A methionine sits on a loop of Wag31, a cell wall synthesis protein from actinomycetes, just past two histidines and near a helix rich in acidic side chains. This is the surface our three-helix, 74-residue minibinder is designed to meet.

Target sequence: MSLTADDVTNVEFGTSPIGKRGYAKHEVDEFLARIENTLNGEDDLTAAEVHHVMFAKPLIGKRGYDEREVDEFLDEVEEELISRSGLSPQPLPGARSETEATLERAEPVQTARVEHFQEN

Starting binder: QNENEAYVYLYYFKKYGKVPEEKYEILYKFFKKQYEERKEFYNKNPDVSEGRYNKRAKDIEDLLEYLEKKLAQQ

Predicted structure:
């Protein structure tokens, strides 16, 4: 199932459980705006940035968004951005024949191929 | 791009437990650097929630351990 900008617009998170501070709401809200804009083609957030993102704790005495609910939603966003990227390592590499793939390797010059992948 | 491609491999590693052999060295170099940079950022920002940092650091640690084993076998 693909995730849309409307899903981001409509997402709601509960307040953190008692005894937990959660994520600062303003930081999550700002990131959701970037996600929405990216899904509309107006920003360029990547799956890496979604994976990386960290949020502050709310101010003392305040309770933020529930961490689990936010993290679960961001996992869905990461999957969506991966799907849109068109980058797709073979999810079933050679029919589980990784031992066969190892034997089929003819890449003794790994350093040269690694250098090619450093280009932005 | 290299960063986005690397995190696609991390996603599939988490799902399938493997990465292609031709990617072992480049992913190791990339994620080793990423792990240290994320750790430095976290240490400099004490107001950041620890739980999300720990979960994502663990993801990278698992891939690095796999890659170290694979590279040592070469």
């Amino acid at each position: 199932m693909s995730l849309t900008a409307d899903d981001v617009t409509n997402v709601e998170f509960g307040t953190s459980p008692i005894g937990k501070r959660g994520y600062a709401k303003h930081e999550v809200d700002e990131f959701l705006a970037r996600i929405e804009n990216t899904l509309n083609g107006e920003d360029d957030l990547t799956a890496a940035e979604v994976h990386h993102v960290m949020f502050a704790k709310p101010l003392i005495g305040k309770r933020g968004y529930d961490e689990r609910e936010v993290d679960e939603f961001l996992d869905e966003v990461e999957e969506e951005l991966i799907s849109r990227s068109g980058l797709s390592p073979q999810p079933l590499p050679g029919a589980r024949s990784e031992t066969e793939a190892t034997l089929e390797r003819a890449e003794p010059v790994q350093t040269a191929r690694v250098e090619h992948f450093q280009e932005n | 791009q290299n960063e986005n491609e690397a995190y696609v491999y991390l996603y599939y590693f988490k799902k399938y437990g493997k990465v292609p052999e031709e990617k072992y060295e480049i992913l190791y170099k990339f994620f080793k650097k990423q792990y240290e940079e994320r750790k430095e950022f976290y240490n400099k920002n004490p107001d950041v929630s620890e739980g999300r940092y720990n979960k994502r650091a663990k993801d990278i640690e698992d891939l690095l351990e796999y890659l170290e084993k694979k590279l040592a076998q070469q």

All structures and binding changes here are computed, not measured in the lab. Each mutant is made from, and compared with, the best design so far, which we call the template. Substitutions are always in the binder.

## Arginine to asparagine

The first mutant combines Tyr7→Arg, Ile26→Val, Gln34→Asp and Arg52→Asn. Tyr7 rests on the target's Ala48, His51 and His52, while Arg52 hydrogen-bonds to target backbone and pairs with its Asp71. The other two contribute little contact. Is binding tightened or loosened?

Greatly loosened, the prediction says. Arg7 keeps the tyrosine's partners, but Asn52 reaches only target Tyr23. Losing the buried-looking network of Arg52 is a plausible cause, though nothing isolates it.

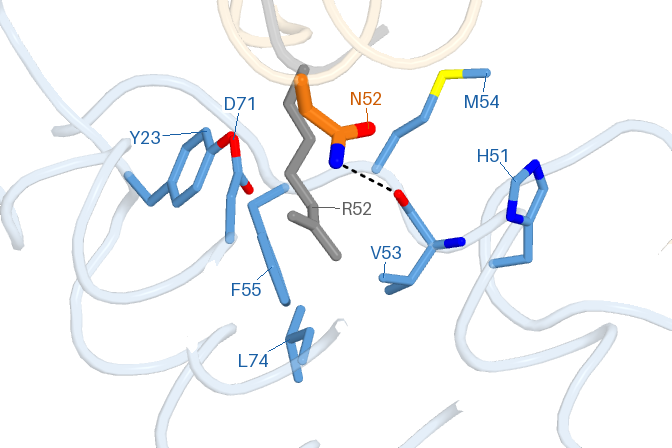
Arg52→Asn near target Tyr23, Val53 and Asp71, with the old side chain gray, the new one orange and the target blue. Dashes in these pictures mark polar contacts in a single prediction; a bond that most other predictions lack is treated as absent in the text.

## A trio of arginines

Next come Lys29→Arg, Gln34→Arg and Lys55→Arg. Lys29 has no steady partner, Gln34 grazes target His52, and Lys55 forms a salt bridge with target Asp71. Does this damage the interface?

No, predicted binding benefits, and this becomes the template. Only Arg55 makes steady contact, adding the target's Glu67 and Tyr23 to Asp71. Its broad guanidinium group may suit this acidic patch, though credit belongs to the set.

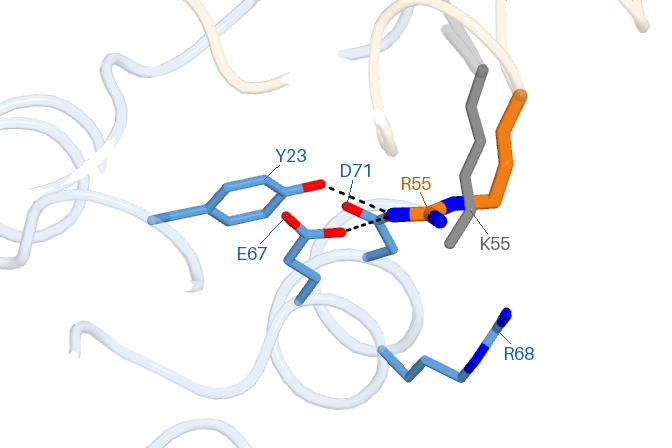
Lys55→Arg beside target Tyr23, Glu67 and Asp71.

## The loop serine

Ser49 pairs its backbone with target Phe55, touches Tyr23 and hydrogen-bonds to Glu67. Is it true that Ser49→Tyr binds more poorly?

Yes, far more poorly in the model. The tyrosine lies against target Met54 and Phe55, but both hydrogen bonds vanish, as do neighboring backbone bonds to target Lys57. The ring probably pries the two loops apart.

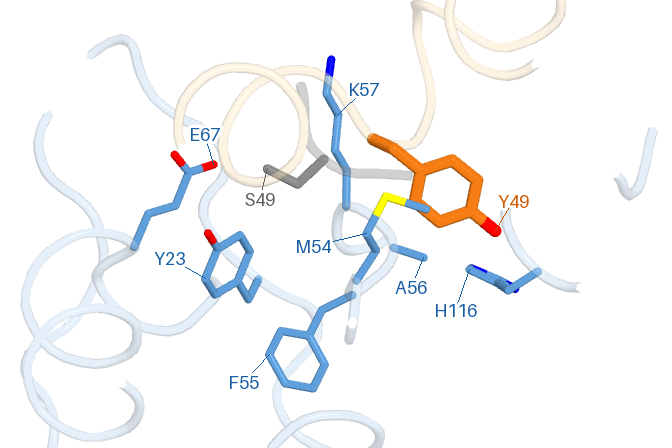
Ser49→Tyr among target Met54, Phe55, Lys57 and Glu67.

## Around the methionine

This mutant carries Tyr11→Asn, Lys23→Tyr, Phe41→Met and Val48→Asp. Tyr11 meets the target's Glu79 and Ile82, Phe41 and Val48 both touch its Met54, and Lys23 has no steady partner. Is binding compromised?

Yes, the predicted loss is large, and no reliable bound arrangement emerges. Shrinking Tyr11 and putting a charge beside the methionine could both hurt, but there are no new contacts to judge from.

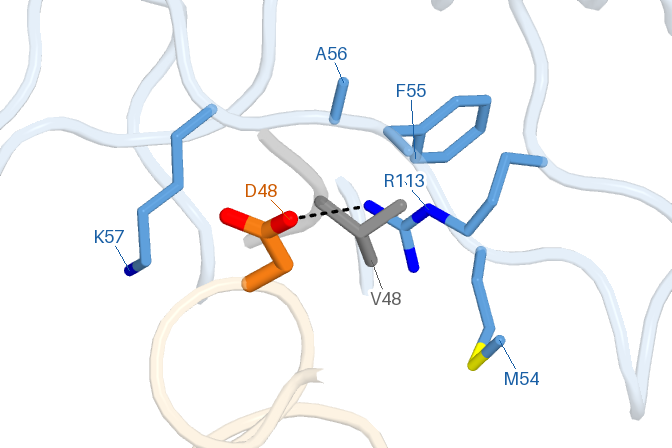
Val48→Asp near target Met54, Phe55 and Lys57.

## Trimming a valine

Val8 nestles against the target's Ile82 and Leu87. Gain, loss or no change from Val8→Ala?

No real change is predicted, so the template stays. Alanine only brushes those residues, while the binder shifts and gains contacts with target His52, perhaps compensating.

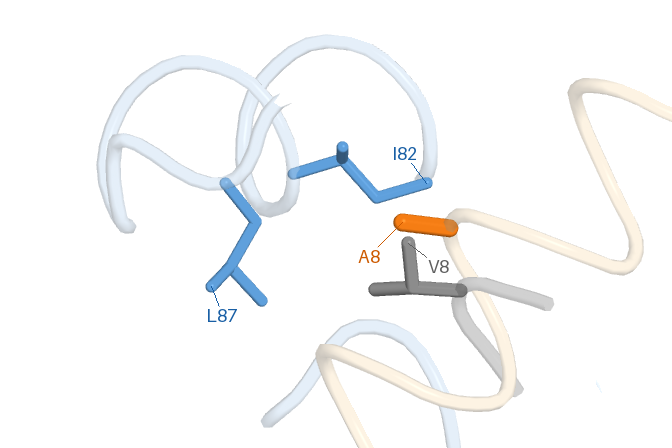
Val8→Ala facing target Ile82 and Leu87.

## Exchanging arginines

Now take Ala6→Val, Arg38→Phe, Arg52→Asn and Arg56→Thr. Ala6 has no steady partner, Arg38 touches target His52 and Met54, and Arg52 and Arg56 pair with target Asp71 and Asp75, respectively. Is the binder rendered less effective?

Yes, much less, by computation. Val6 finds target Leu103, and the other replacements still touch the methionine's loop, but both salt bridges disappear. Neutral side chains probably serve those aspartates poorly.

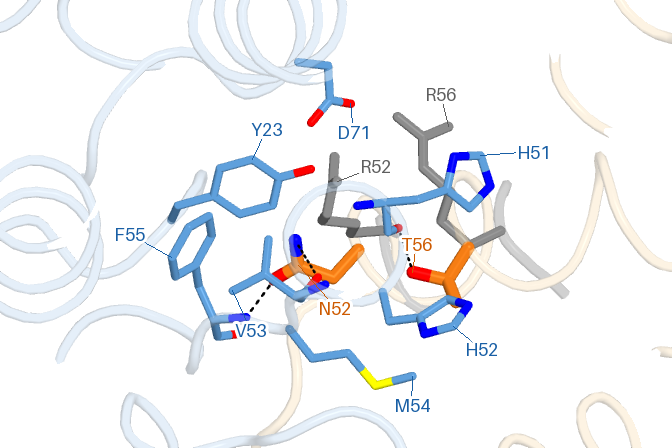
Arg52→Asn and Arg56→Thr near target His51, Met54 and Asp71.

## Near the C-terminus

Ala72, late in the third helix, makes no lasting target contact. Does Ala72→Trp tighten or loosen binding?

Seemingly neither, in the model, and the template stays. The tryptophan finds no partner either, so its bulk presumably has nothing to offer.

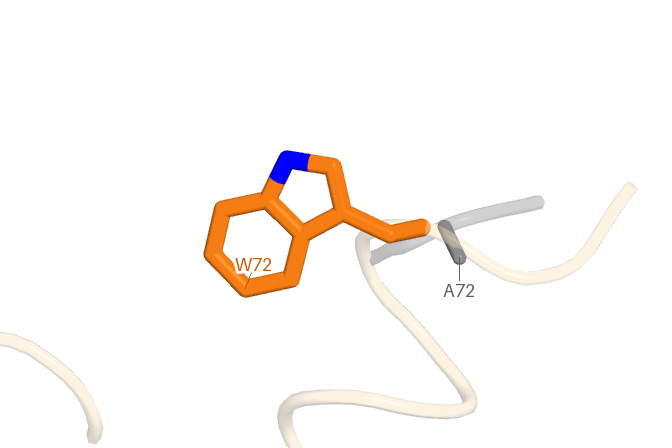
Ala72→Trp, with the old binder laid onto the new pose and no target residue close enough to draw.

## Arginine to glutamine

Here we have Gln1→Tyr, Arg38→His, Pro46→Gln and Arg52→Gln. Gln1 is free, and Pro46 bonds through its backbone to target Lys57. Arg38 lies on target Met54, and Arg52 pairs with target Asp71. Does the interface suffer?

Yes, predicted binding suffers badly. Gln46 keeps the backbone bond and His38 still touches the methionine. Gln52, however, loses the salt bridge and two of its backbone partners, again suggesting that a neutral amide cannot replace this arginine.

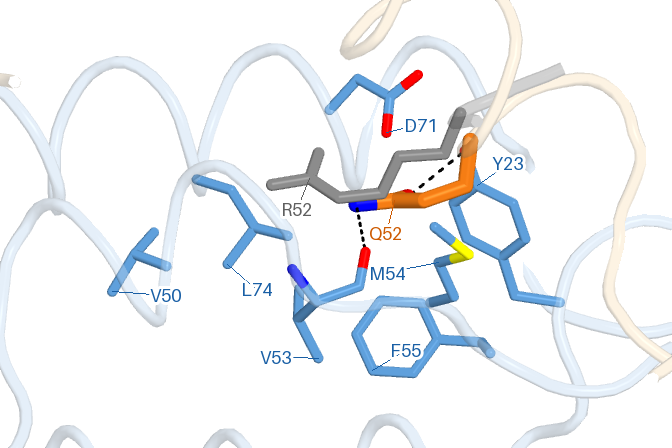
Arg52→Gln near target Tyr23, Val53 and Asp71.

## A glycine in the third helix

Gly51 only skims target Glu67. Would a colleague be right to expect poorer binding from Gly51→Tyr?

No, it is predicted to bind more strongly and becomes the template. The ring spreads over the target's Glu67, Arg68 and Asp71, while Arg52 settles against target Asp71 and Leu74. Arg55 gives up its bonds to target Tyr23 and Glu67, but covering this open surface apparently outweighs that. Tyrosine also suits a helix better than glycine does.

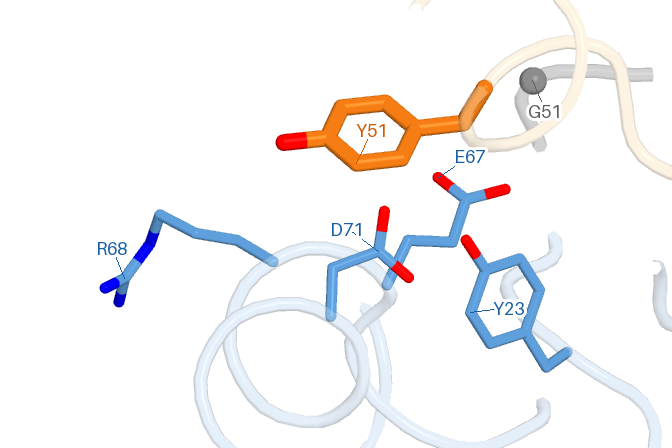
Gly51→Tyr beside target Glu67, Arg68 and Asp71.

## Acids at the edges

Consider Asn4→Asp, Lys23→Met and Asp47→Glu. Asn4 touches target Thr46, Lys23 has no steady partner, and Asp47 pairs backbones with target Lys57. Do these compromise binding?

No, the mutant roughly matches the template in prediction and is not kept. Asp4 adds a hydrogen bond to the threonine without evident benefit. Glu47 preserves the pairing, as expected for a bond that uses no side chain.

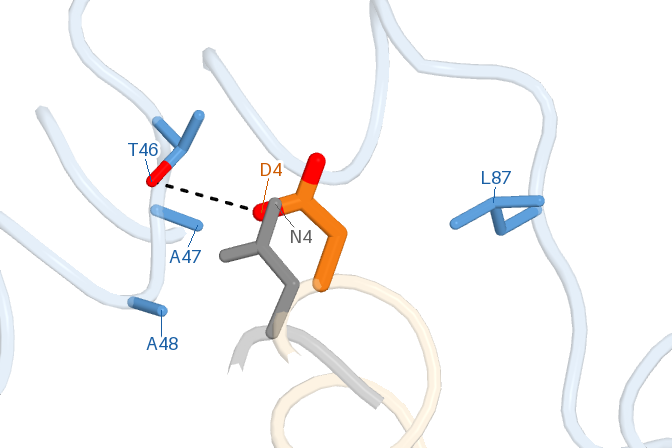
Asn4→Asp near target Thr46 and Ala48.

## An indole in the second helix

This mutant has Gln1→Asp, Tyr12→Phe, Glu22→Asp and Arg38→Trp. Tyr12 sits on target Pro89 and Arg38 on target Met54, while the others lack steady partners. Gain, loss or no change?

A predicted loss. Phe12 keeps the proline, and Trp38 keeps the methionine and adds target His52. Binder Glu3 loses its hydrogen bond to that histidine, but the contacts offer no clear explanation.

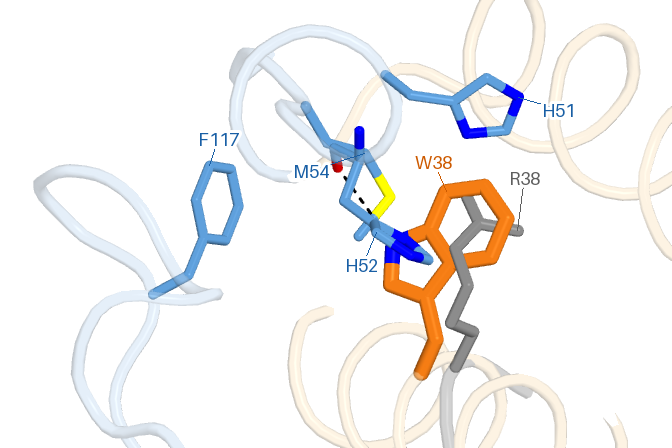
Arg38→Trp beside target His52 and Met54.

## Valine to isoleucine

Next are Asn4→Asp, Ile26→Glu, Glu37→Leu and Val48→Ile. Asn4 touches target Thr46 and Val48 touches target Met54, while neither Ile26 nor Glu37 engages the target steadily. Is the binder less effective?

No, it is modelled as more effective, and all four enter the template. Asp4 and Ile48 keep their partners, Leu37 has none, and Glu26 reaches the target's Glu100 and Leu103. That extra reach or a snugger fit on the methionine may help, but we cannot separate them.

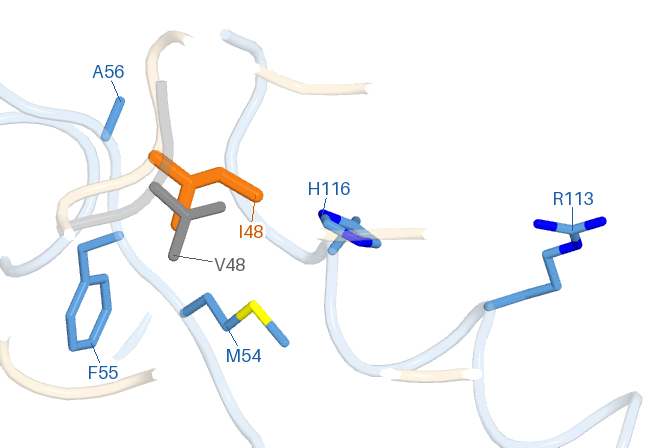
Val48→Ile near target Met54 and Phe55.

## Arginine to histidine

Try Tyr12→Val, Lys33→Trp and Arg52→His. Tyr12 covers target Pro89, Lys33 is free, and Arg52 links target backbone to its Asp71. Is binding tighter or looser?

Far looser, by the look of the prediction. Val12 still meets the proline, and Trp33 hardly reaches the target. The new histidine hydrogen-bonds to target Tyr23 and Asp71 but forms no salt bridge. Being shorter and mostly neutral, it probably makes a poor stand-in.

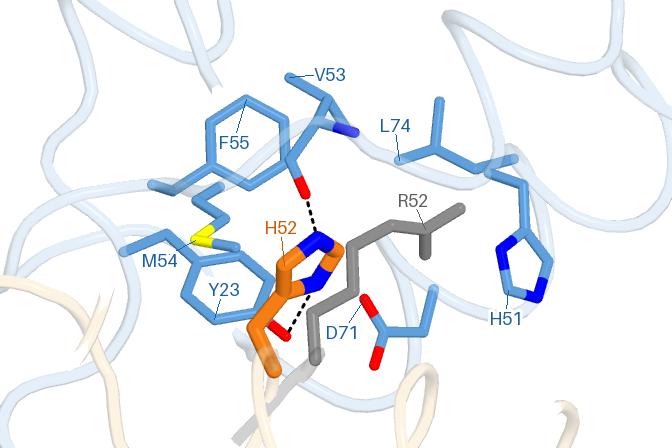
Arg52→His among target Tyr23, Val53 and Asp71.

## Moving aromatic rings

This set is Val19→Tyr, Phe41→Ser and Arg52→Phe. Val19 lacks a steady partner, Phe41 touches target Met54 and His116, and Arg52 holds target backbone and Asp71. Is the interface damaged?

Yes, severely in the prediction, which yields no trustworthy complex. Phenylalanine's ring cannot donate the arginine's hydrogen bonds, and serine offers the methionine little cover. Either could be responsible.

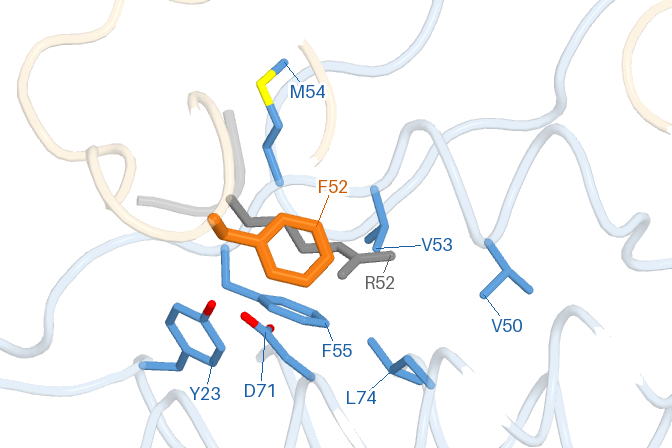
Arg52→Phe near target Tyr23, Val53 and Asp71.

## Along the periphery

Glu5→Asp, Val19→Tyr, Glu22→Ile and Phe30→Leu come together. Glu5 grazes the target's Leu87, Arg96 and Thr99, Glu22 grazes its Pro93, and the others have no steady contact. Does this mutant bind more poorly?

Yes, much more poorly, as computed. Asp5 gains a salt bridge to target Arg96 and Tyr19 meets target Pro93, but the first helix shifts and loses contacts with target Thr46, Ala48 and His52. The substitutions may disturb how the binder's own helices pack.

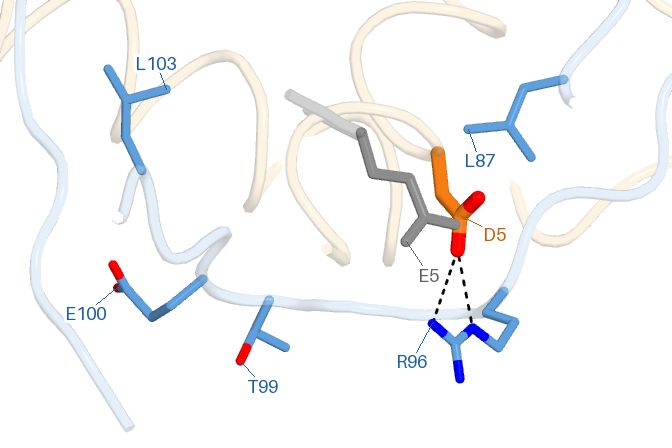
Glu5→Asp near target Leu87, Arg96 and Thr99.

## Reducing positive charge

Take Tyr12→Val, Arg34→His, Arg38→Glu and Arg55→Thr. In order, the old residues touch the target's Pro89, Thr111, His52 and Met54 together, and Asp71. Do these changes compromise binding?

Yes, predicted binding falls. Val12 keeps the proline, and His34 and Glu38 find target Phe117, but Thr55 scarcely reaches Asp71. Losing that salt bridge, and positive charge generally, probably suits this acidic target poorly.

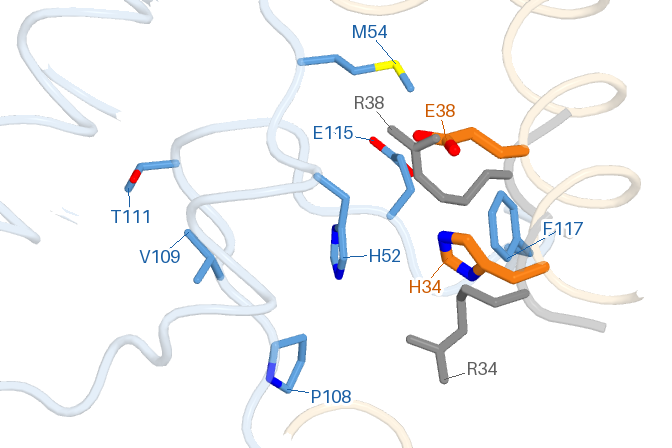
Arg38→Glu and Arg34→His near target His52, Met54, Thr111 and Phe117.

## What Wag31 asks of a binder

The best design carries Asn4→Asp, Ile26→Glu, Lys29→Arg, Gln34→Arg, Glu37→Leu, Val48→Ile, Gly51→Tyr and Lys55→Arg. It is predicted to bind far better than the starting binder, with a confidently modelled interface.

Final binder: QNEDEAYVYLYYFKKYGKVPEEKYEELYRFFKKRYELRKEFYNKNPDISEYRYNRRAKDIEDLLEYLEKKLAQQ

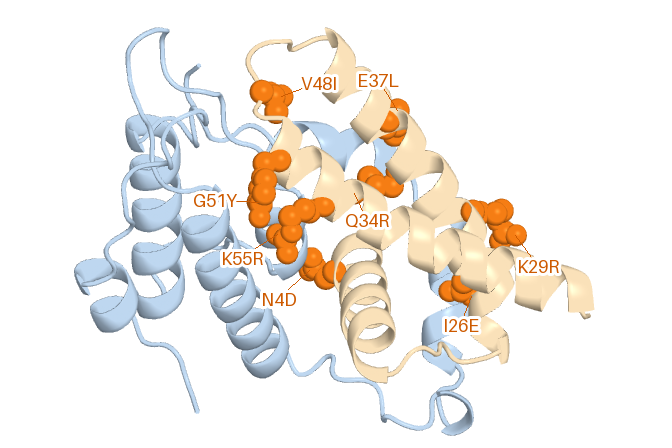
The final complex, with the target pale blue, the binder pale orange and side chains that differ from the start as orange spheres.

The predictions favor arginines at binder positions 52, 55 and 56, facing the target's Asp71 and Asp75. Arg52 also ties down target backbone, and every mutant replacing it fares far worse, though always alongside other substitutions. The clearest single lessons are a small serine at 49, where the loops pair, and a tyrosine at 51, over target Glu67 and Arg68.

The modelled interface also surrounds target Met54 with the binder's nonpolar Phe41 and Ile48, plus Arg38 and Tyr53. Binder tyrosines 7, 11 and 12 cover the target's histidines, Ile82 and Pro89, respectively, while positions 8 and 72 tolerate the swaps tried. The predictions argue against bulk at 49 and, less directly, against stripping positive charge from the third helix or placing polar residues at 41 and 48.